# A nanobody against a SnoaL-like domain

The starting design was a 116-residue nanobody set against a largely helical patch of a SnoaL-like domain-containing protein from Actinomycetes.

Target sequence: MTTPLGQVQAFYTAARSADAVGLAKLLHPGFEAHTAPGMPCGAGGAFHGPDEALGRIWGAVYQEFETVPYPETWQETSDGTFVVTGHYRGTARSTGRAYEAEFVHLWRVADDKLSWLHQYTDTTRWNEALTPIERV

Starting design: QLQLVESGGGLVQAGGSMRLSCAASGTIRYYVVGWHRQAPGKQRELVAKIFFDGTKYDDSVKGRFTISRDNTKNTVYLQMNSLKVEDTAVYYCAASSSLRGEGLYWGQGTQVTVSS

Predicted structure:
């Protein structure tokens, strides 16, 4: 039996394994995403529909990062928005640098599918990981 | 188990064009699908991949090759333009249910030979 919260939780399960099929099945056909504008890899801004979001946010990020979002707190607002806080942890593939970036994800659910995402994250951590450490 | 069949390879002169097709036995809409190639005596290398609206190309083929997908036919294409002798290889289609590209299902390959 699916619940709105259960669908939000399922996102993090699928994201842990980078499960493209699982992620795609969770997204509403009208899915909208707003991500932090400072995200690297072209993953910042506004994205419409599941294919654009899957390719330009998560696909693009997983091409450049080995990373997992770790949810830590879960809240629901009176209007039905789910607020998930946590950290991304991983490494940038091009540099081998480890990083940790705090996030807040705001989710809405419609027709038992994830319909809307707004992401806040510490984009400095993301961008620093892609920058090689220069030796002096 | 997803099965992949490549077609469209053959002999072509340098500067020419060719389109490879990768037909899947089932729905590939959600898969990360890529073309890889292996020249004699070399390791298999990624040429291009498509993951929903996203694409990624090896630097050696950027501007010359285009990957595309037709979900109604469960087919992925590689349009190869301005072919060079160094593009000669066996081209393999590969698919994964992971955005990381792990656990690839491979086709049997199709030979592309570019003559000078």
């Amino acid at each position: 039996m699916t619940t709105p919260l259960g669908q939000v939780q399922a996102f993090y399960t699928a994201a842990r394994s980078a499960d493209a099929v699982g992620l795609a099945k969770l997204l509403h056909p009208g899915f909208e995403a707003h991500t932090a504008p400072g995200m690297p890899c072209g993953a910042g801004g506004a994205f419409h529909g599941p294919d654009e979001a899957l390719g330009r946010i998560w696909g693009a990020v997983y091409q450049e990062f080995e990373t997992v979002p770790y949810p830590e707190t879960w809240q629901e607002t009176s209007d039905g928005t789910f607020v998930v806080t946590g950290h991304y942890r991983g490494t940038a593939r091009s540099t081998g640098r480890a990083y940790e970036a705090e996030f807040v994800h705001l989710w809405r659910v419609a027709d038992d599918k994830l319909s809307w995402l707004h992401q806040y994250t510490d984009t400095t951590r993301w961008n620093e990981a892609l920058t090689p450490i220069e030796r002096v | 188990q997803l099965q992949l069949v490549e077609s469209g390879g053959g002999l072509v002169q340098a500067g020419g064009s060719m389109r490879l097709s990768c037909a899947a036995s089932g729905t590939i809409r959600y898969y990360v699908v890529g073309w890889h190639r292996q020249a004699p005596g070399k390791q298999r290398e990624l040429v291009a991949k498509i993951f929903f609206d996203g694409t990624k190309y090896d630097d050696s083929v950027k501007g010359r090759f285009t990957i595309s997908r037709d979900n109604t036919k469960n087919t992925v294409y590689l349009q190869m333009n301005s072919l060079k002798v160094e593009d000669t290889a066996v081209y393999y289609c590969a698919a994964s249910s992971s955005l990381r590209g792990e656990g690839l299902y491979w086709g049997q390959g199709t030979q592309v030979t570019v003559s000078s």

All three binding loops took part. With each chain numbered sequentially, Arg29 of CDR1 formed a salt bridge with target Asp51, while Phe51 and Phe52 of CDR2 lay against the helices. In CDR3, Leu99 nestled among target Ala20, Trp58, Gly59 and Tyr62, and Arg100 paired with target Glu66.

All structures and binding effects here were computed predictions, and none was measured. Each variant was built on the best design so far, the template, and compared with it.

## Around target Asp51 and Val21

The mutant with Asp53 to Arg and Ser97 to Lys was predicted to bind more avidly than the starting design. Asp53 had sat beside target Glu52, acid against acid. Arginine removed that repulsion, kept the backbone hydrogen bond to target Asp51 and rested against both acids. Lys97 preserved serine's backbone bond to target Ala20 and its contact with Val21. Charge relief seemed the likelier cause, though neither change was tested alone. Both went into the template.

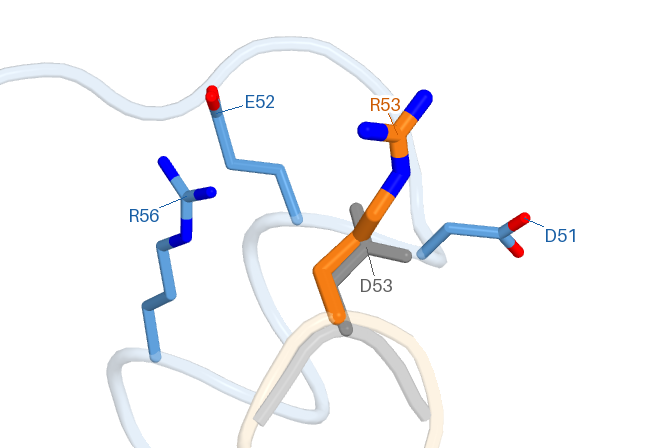
Asp53 to Arg near target Asp51, Glu52 and Arg56, with the old side chain gray, the new one orange and target residues blue. In every panel, a dashed line is a polar contact in that particular model; some don't hold up in repeat predictions, and the text doesn't count them.

The Lys97 to Tyr variant was expected to bind far less tightly than the template. Lysine had lain against target Val21, whereas the tyrosine variant could not be placed reliably. Perhaps a rigid ring did not fit where the two backbones met. Lys97 stayed.

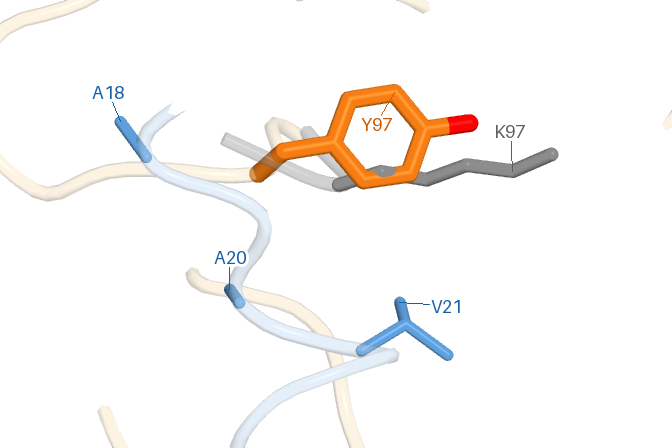
Lys97 to Tyr, overlaid on the template's pose, with target Ala18, Ala20 and Val21.

## The helical face and its rim

With Phe51 to His and Gly54 to His swapped in, the nanobody ended up a much weaker predicted binder, with no dependable pose. Phe51 had covered target Ala20 and Leu54, while binder Gly54 only grazed target Gly55. A polar ring on a greasy surface or crowding at the glycine could have been responsible, and both changes were dropped.

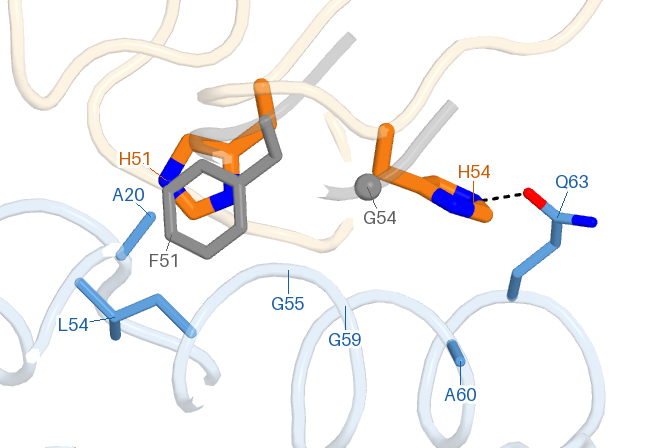
Phe51 to His and Gly54 to His, with target Ala20, Leu54, Gly55 and Gly59.

Changing Leu99 to Gly greatly loosened the modelled grip. Leucine had fitted against target Ala18, Ala20 and Tyr62, its backbone hydrogen-bonded to Ala18. Without it, no convincing complex emerged. Glycine presumably left this hydrophobic pocket empty and made the loop floppier, so the template kept leucine.

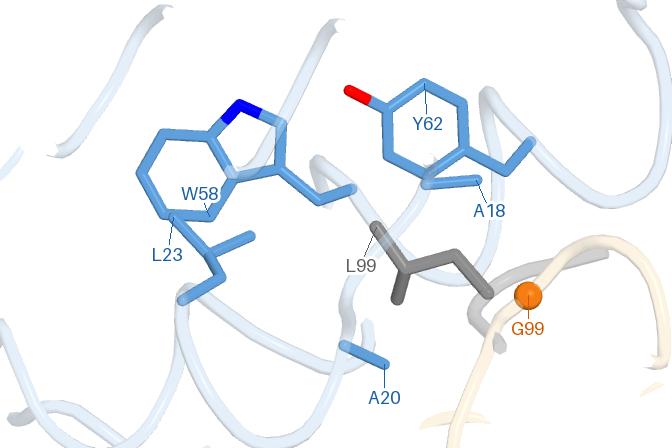
Leu99 to Gly among target Ala18, Ala20, Leu23, Trp58 and Tyr62.

In predicted binding, the Arg29 to Phe variant was severely impaired. Phenylalanine could not replace the salt bridge to target Asp51, and the binder's position became uncertain. That suggested the charge pair helped to orient CDR1, and Arg29 was retained.

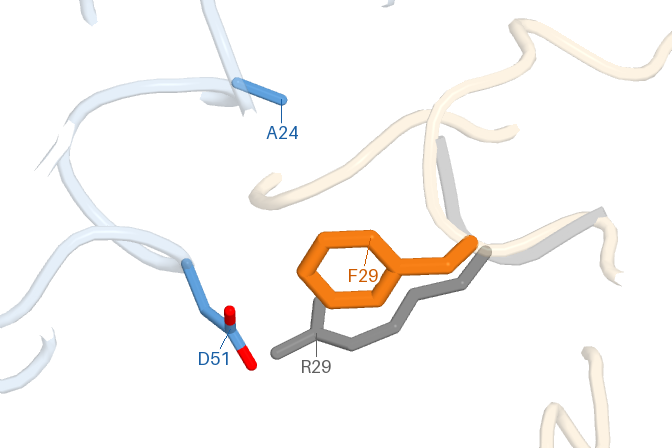
Arg29 to Phe, overlaid on the template's pose, with target Ala24 and Asp51.

## CDR3 beside target Tyr62

The Arg100 to Tyr mutant was computed to bind more avidly than the template. Arginine had made a salt bridge with target Glu66, but had also brought its charge close to target Arg93. Tyrosine lay against target Ala18, Tyr62, Glu66 and Arg93 and hydrogen-bonded to the backbone of Thr67. Broader packing and less repulsion apparently outweighed the lost bridge. Tyr100 was carried forward.

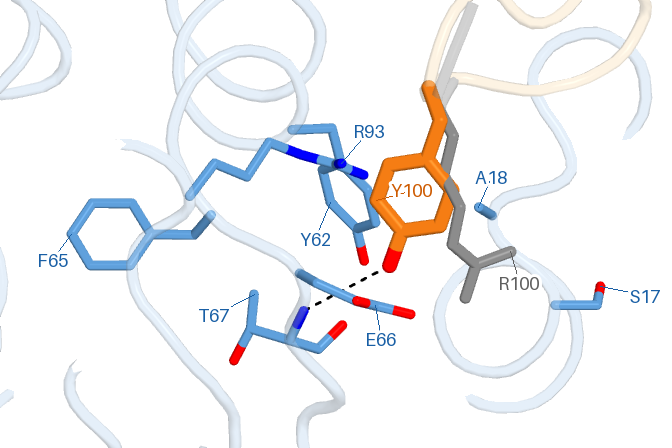
Arg100 to Tyr, with target Ala18, Tyr62, Glu66, Thr67 and Arg93.

The Leu99 to Val variant was predicted to bind much less tightly and was set aside. Valine kept the backbone bond to target Ala18 and still touched Ala18, Ala20 and Tyr62, but it no longer reached Trp58. Being hydrophobic was seemingly not enough without the length to fill the pocket.

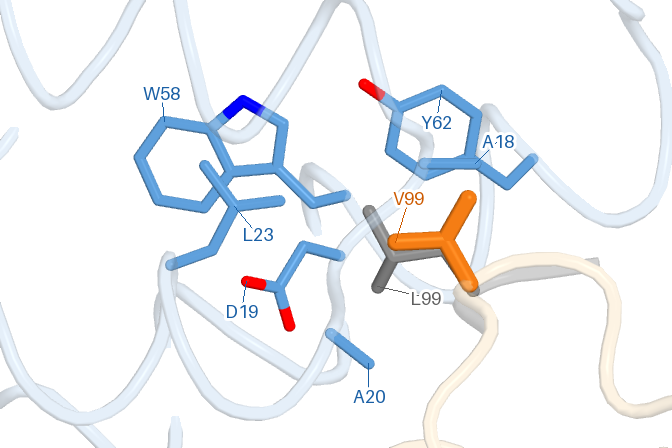
Leu99 to Val, with target Ala18, Ala20, Trp58 and Tyr62.

## CDR2 and the neighbouring loops

Swapping Phe51 to Val, Phe52 to Asn, Arg53 to Tyr and Tyr100 to Asn left a far weaker binder in the prediction. Val51 made no lasting contact, and Asn52 merely brushed the surface where phenylalanine had covered target Ala24, Asp51 and Leu54. Tyr53 left the target's acids for its Arg56. Asn100 hydrogen-bonded to target Arg93 but gave up most of the ring's packing. The losses were too widespread to blame on any one change, and none was kept.

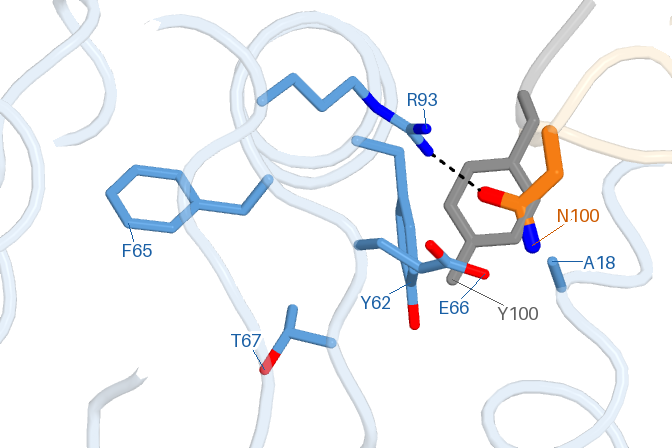
Tyr100 to Asn, with target Ala18, Tyr62, Glu66 and Arg93.

The binder was altered by Phe51 to Tyr alone, and its computed hold slackened sharply. The ring left target Ala20 and Leu54 for Gly55, Gly59, Ala60 and Gln63, and binder Arg53 lost its backbone bond to target Asp51. Accommodating the hydroxyl probably displaced CDR2, at a cost the new contacts did not repay. Phe51 stayed.

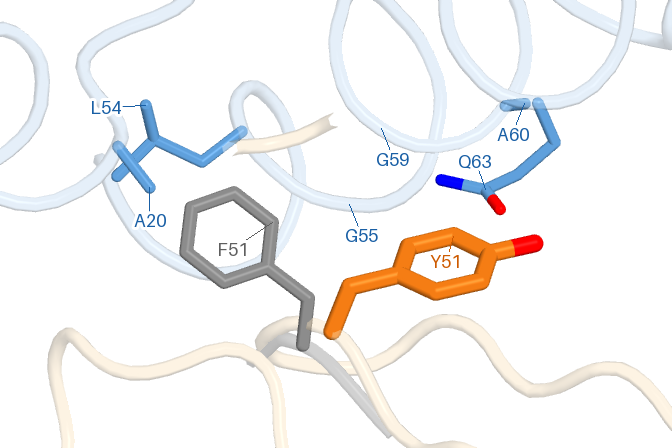
Phe51 to Tyr, with target Ala20, Leu54, Gly55, Gly59, Ala60 and Gln63.

For the variant with Val32 to Tyr and Arg53 to Asn, expected binding was badly impaired. Valine had scarcely reached target Ala20, whereas Tyr32 pressed against Ala20, Gly59 and Gln63. Asn53, however, lost the backbone bond to target Asp51 and only skimmed the acids, and binder Leu99 came away from target Trp58. The new ring may have propped the interface open, or the loss of arginine may have released CDR2. The template stood.

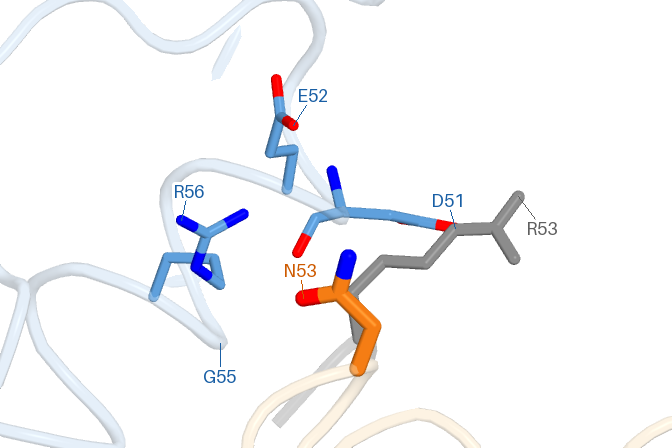
Arg53 to Asn, with target Asp51, Glu52, Gly55 and Arg56.

The mutant combining Phe51 to Ser and Ser98 to Met was predicted to bind far less avidly, and it had no trustworthy placement. Serine could hardly replace the ring against target Ala20 and Leu54, while methionine added bulk where binder Ser98 had lightly touched target Ala18 and Ala20. Their effects could not be separated, and neither was adopted.

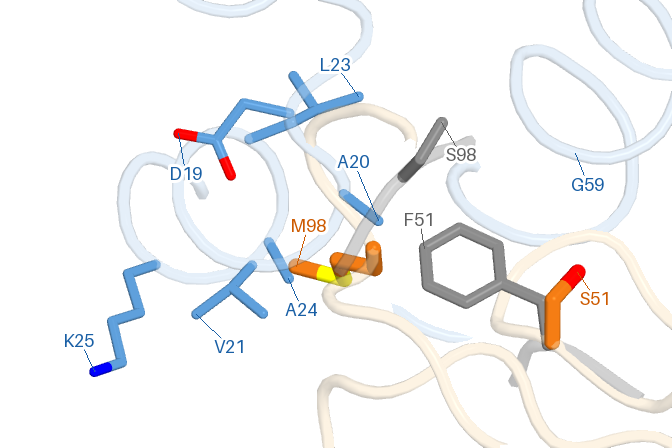
Ser98 to Met and Phe51 to Ser, overlaid on the template's pose, with target Asp19, Ala20, Val21 and Gly59.

## The pocket at target Trp58 and its edges

The variant with Phe52 to Val, Leu99 to Phe, Tyr100 to Arg and Gly101 to Tyr was expected to bind more tightly than the template. Phe99 kept leucine's contacts and added target Leu23 and Gly59. The smaller Val52 touched target Asp51 and Gly55, while binder Tyr30 now lay against target Leu54 and hydrogen-bonded to Asp51. Arg100 regained its bridge to target Glu66 and bonded to the backbone of Arg16 and Ser17. Binder Tyr101 made no consistent contact.

A better-filled pocket was a plausible explanation, but no variant isolated it. All four changes entered the template.

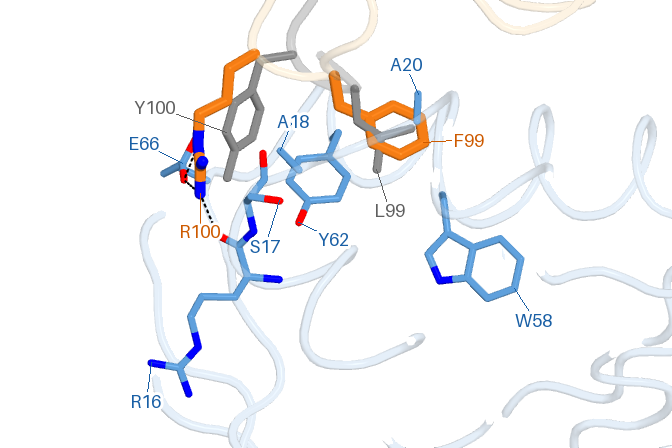
Leu99 to Phe and Tyr100 to Arg, with target Arg16, Ser17, Ala18, Trp58, Tyr62 and Glu66.

With Phe51 to Tyr and Phe99 to Ile, the nanobody became a far weaker predicted binder, and no reliable pose was found. Phe51 had lain along target Ala20, Leu54, Gly55 and Gly59, and Phe99 had filled the adjoining pocket. Tyr51 had already been costly alone, so isoleucine's share was unclear. Both phenylalanines stayed.

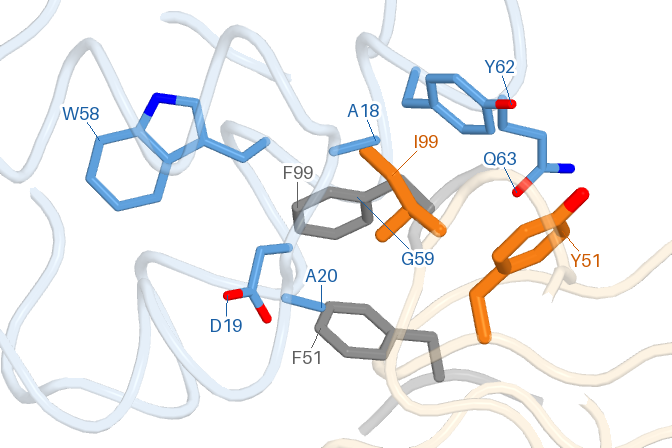
Phe99 to Ile and Phe51 to Tyr, with target Ala20, Trp58, Gly59, Tyr62 and Gln63.

Changing Lys97 to Trp loosened the modelled grip drastically. The lysine's backbone had bonded to that of target Ala20 and Val21, but with tryptophan the complex could not be modelled with confidence. As with tyrosine, a bulky ring probably obstructed this close approach, and lysine was kept.

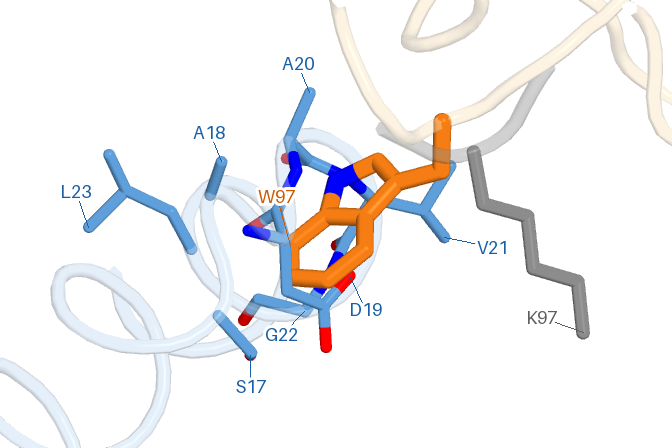
Lys97 to Trp, overlaid on the template's pose, with target Ser17 through Leu23.

Predicted binding for the Arg100 to Asn variant was essentially unchanged. Asparagine gave up the bridge to target Glu66 and the bonds to Arg16 and Ser17, and hydrogen-bonded to target Arg93 instead. This again suggested that the salt bridge contributed little on balance. With no clear gain, the template kept Arg100.

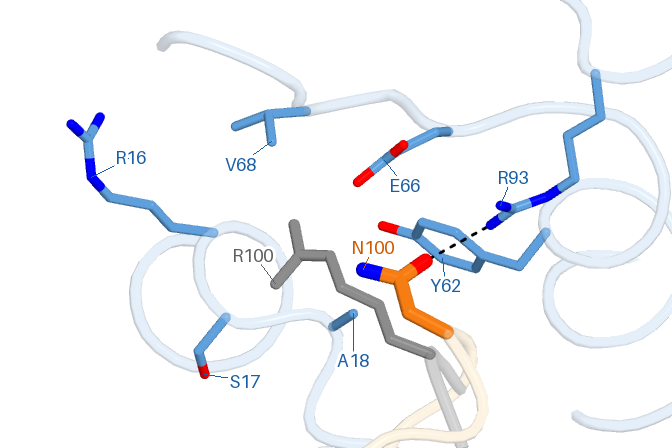
Arg100 to Asn, with target Arg16, Ser17, Glu66 and Arg93.

## The interface as a whole

The best design differed from the start by Phe52 to Val, Asp53 to Arg, Ser97 to Lys, Leu99 to Phe and Gly101 to Tyr. It was predicted to bind far better than the start, through a confidently modelled interface.

Final design: QLQLVESGGGLVQAGGSMRLSCAASGTIRYYVVGWHRQAPGKQRELVAKIFVRGTKYDDSVKGRFTISRDNTKNTVYLQMNSLKVEDTAVYYCAASKSFRYEGLYWGQGTQVTVSS

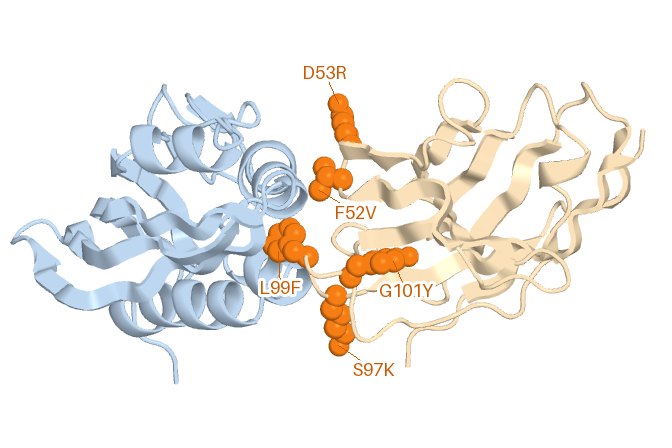
The final complex, with the target pale blue, the binder pale orange and side chains that differ from the start as orange spheres.

The predictions favored a hydrophobic core built on binder positions 51 and 99. Position 51 did best as phenylalanine against target Ala20 and Leu54, where even an added hydroxyl was costly. Position 99 needed a side chain that reached target Trp58, with leucine or phenylalanine serving and glycine or valine falling short.

Beside the target's acidic Asp51 and Glu52, the predictions favored binder Arg29 and, less certainly, arginine over aspartate at 53. They also favored close backbone pairing of CDR3 with the target stretch from Ala18 to Val21, which accepted serine or lysine at binder position 97 but neither aromatic residue tried. Position 100 was more forgiving, since tyrosine bettered arginine in one template and asparagine matched it in another. The changes to avoid were a smaller or more polar core, loss of the charge at 29, and a bulky ring at 97.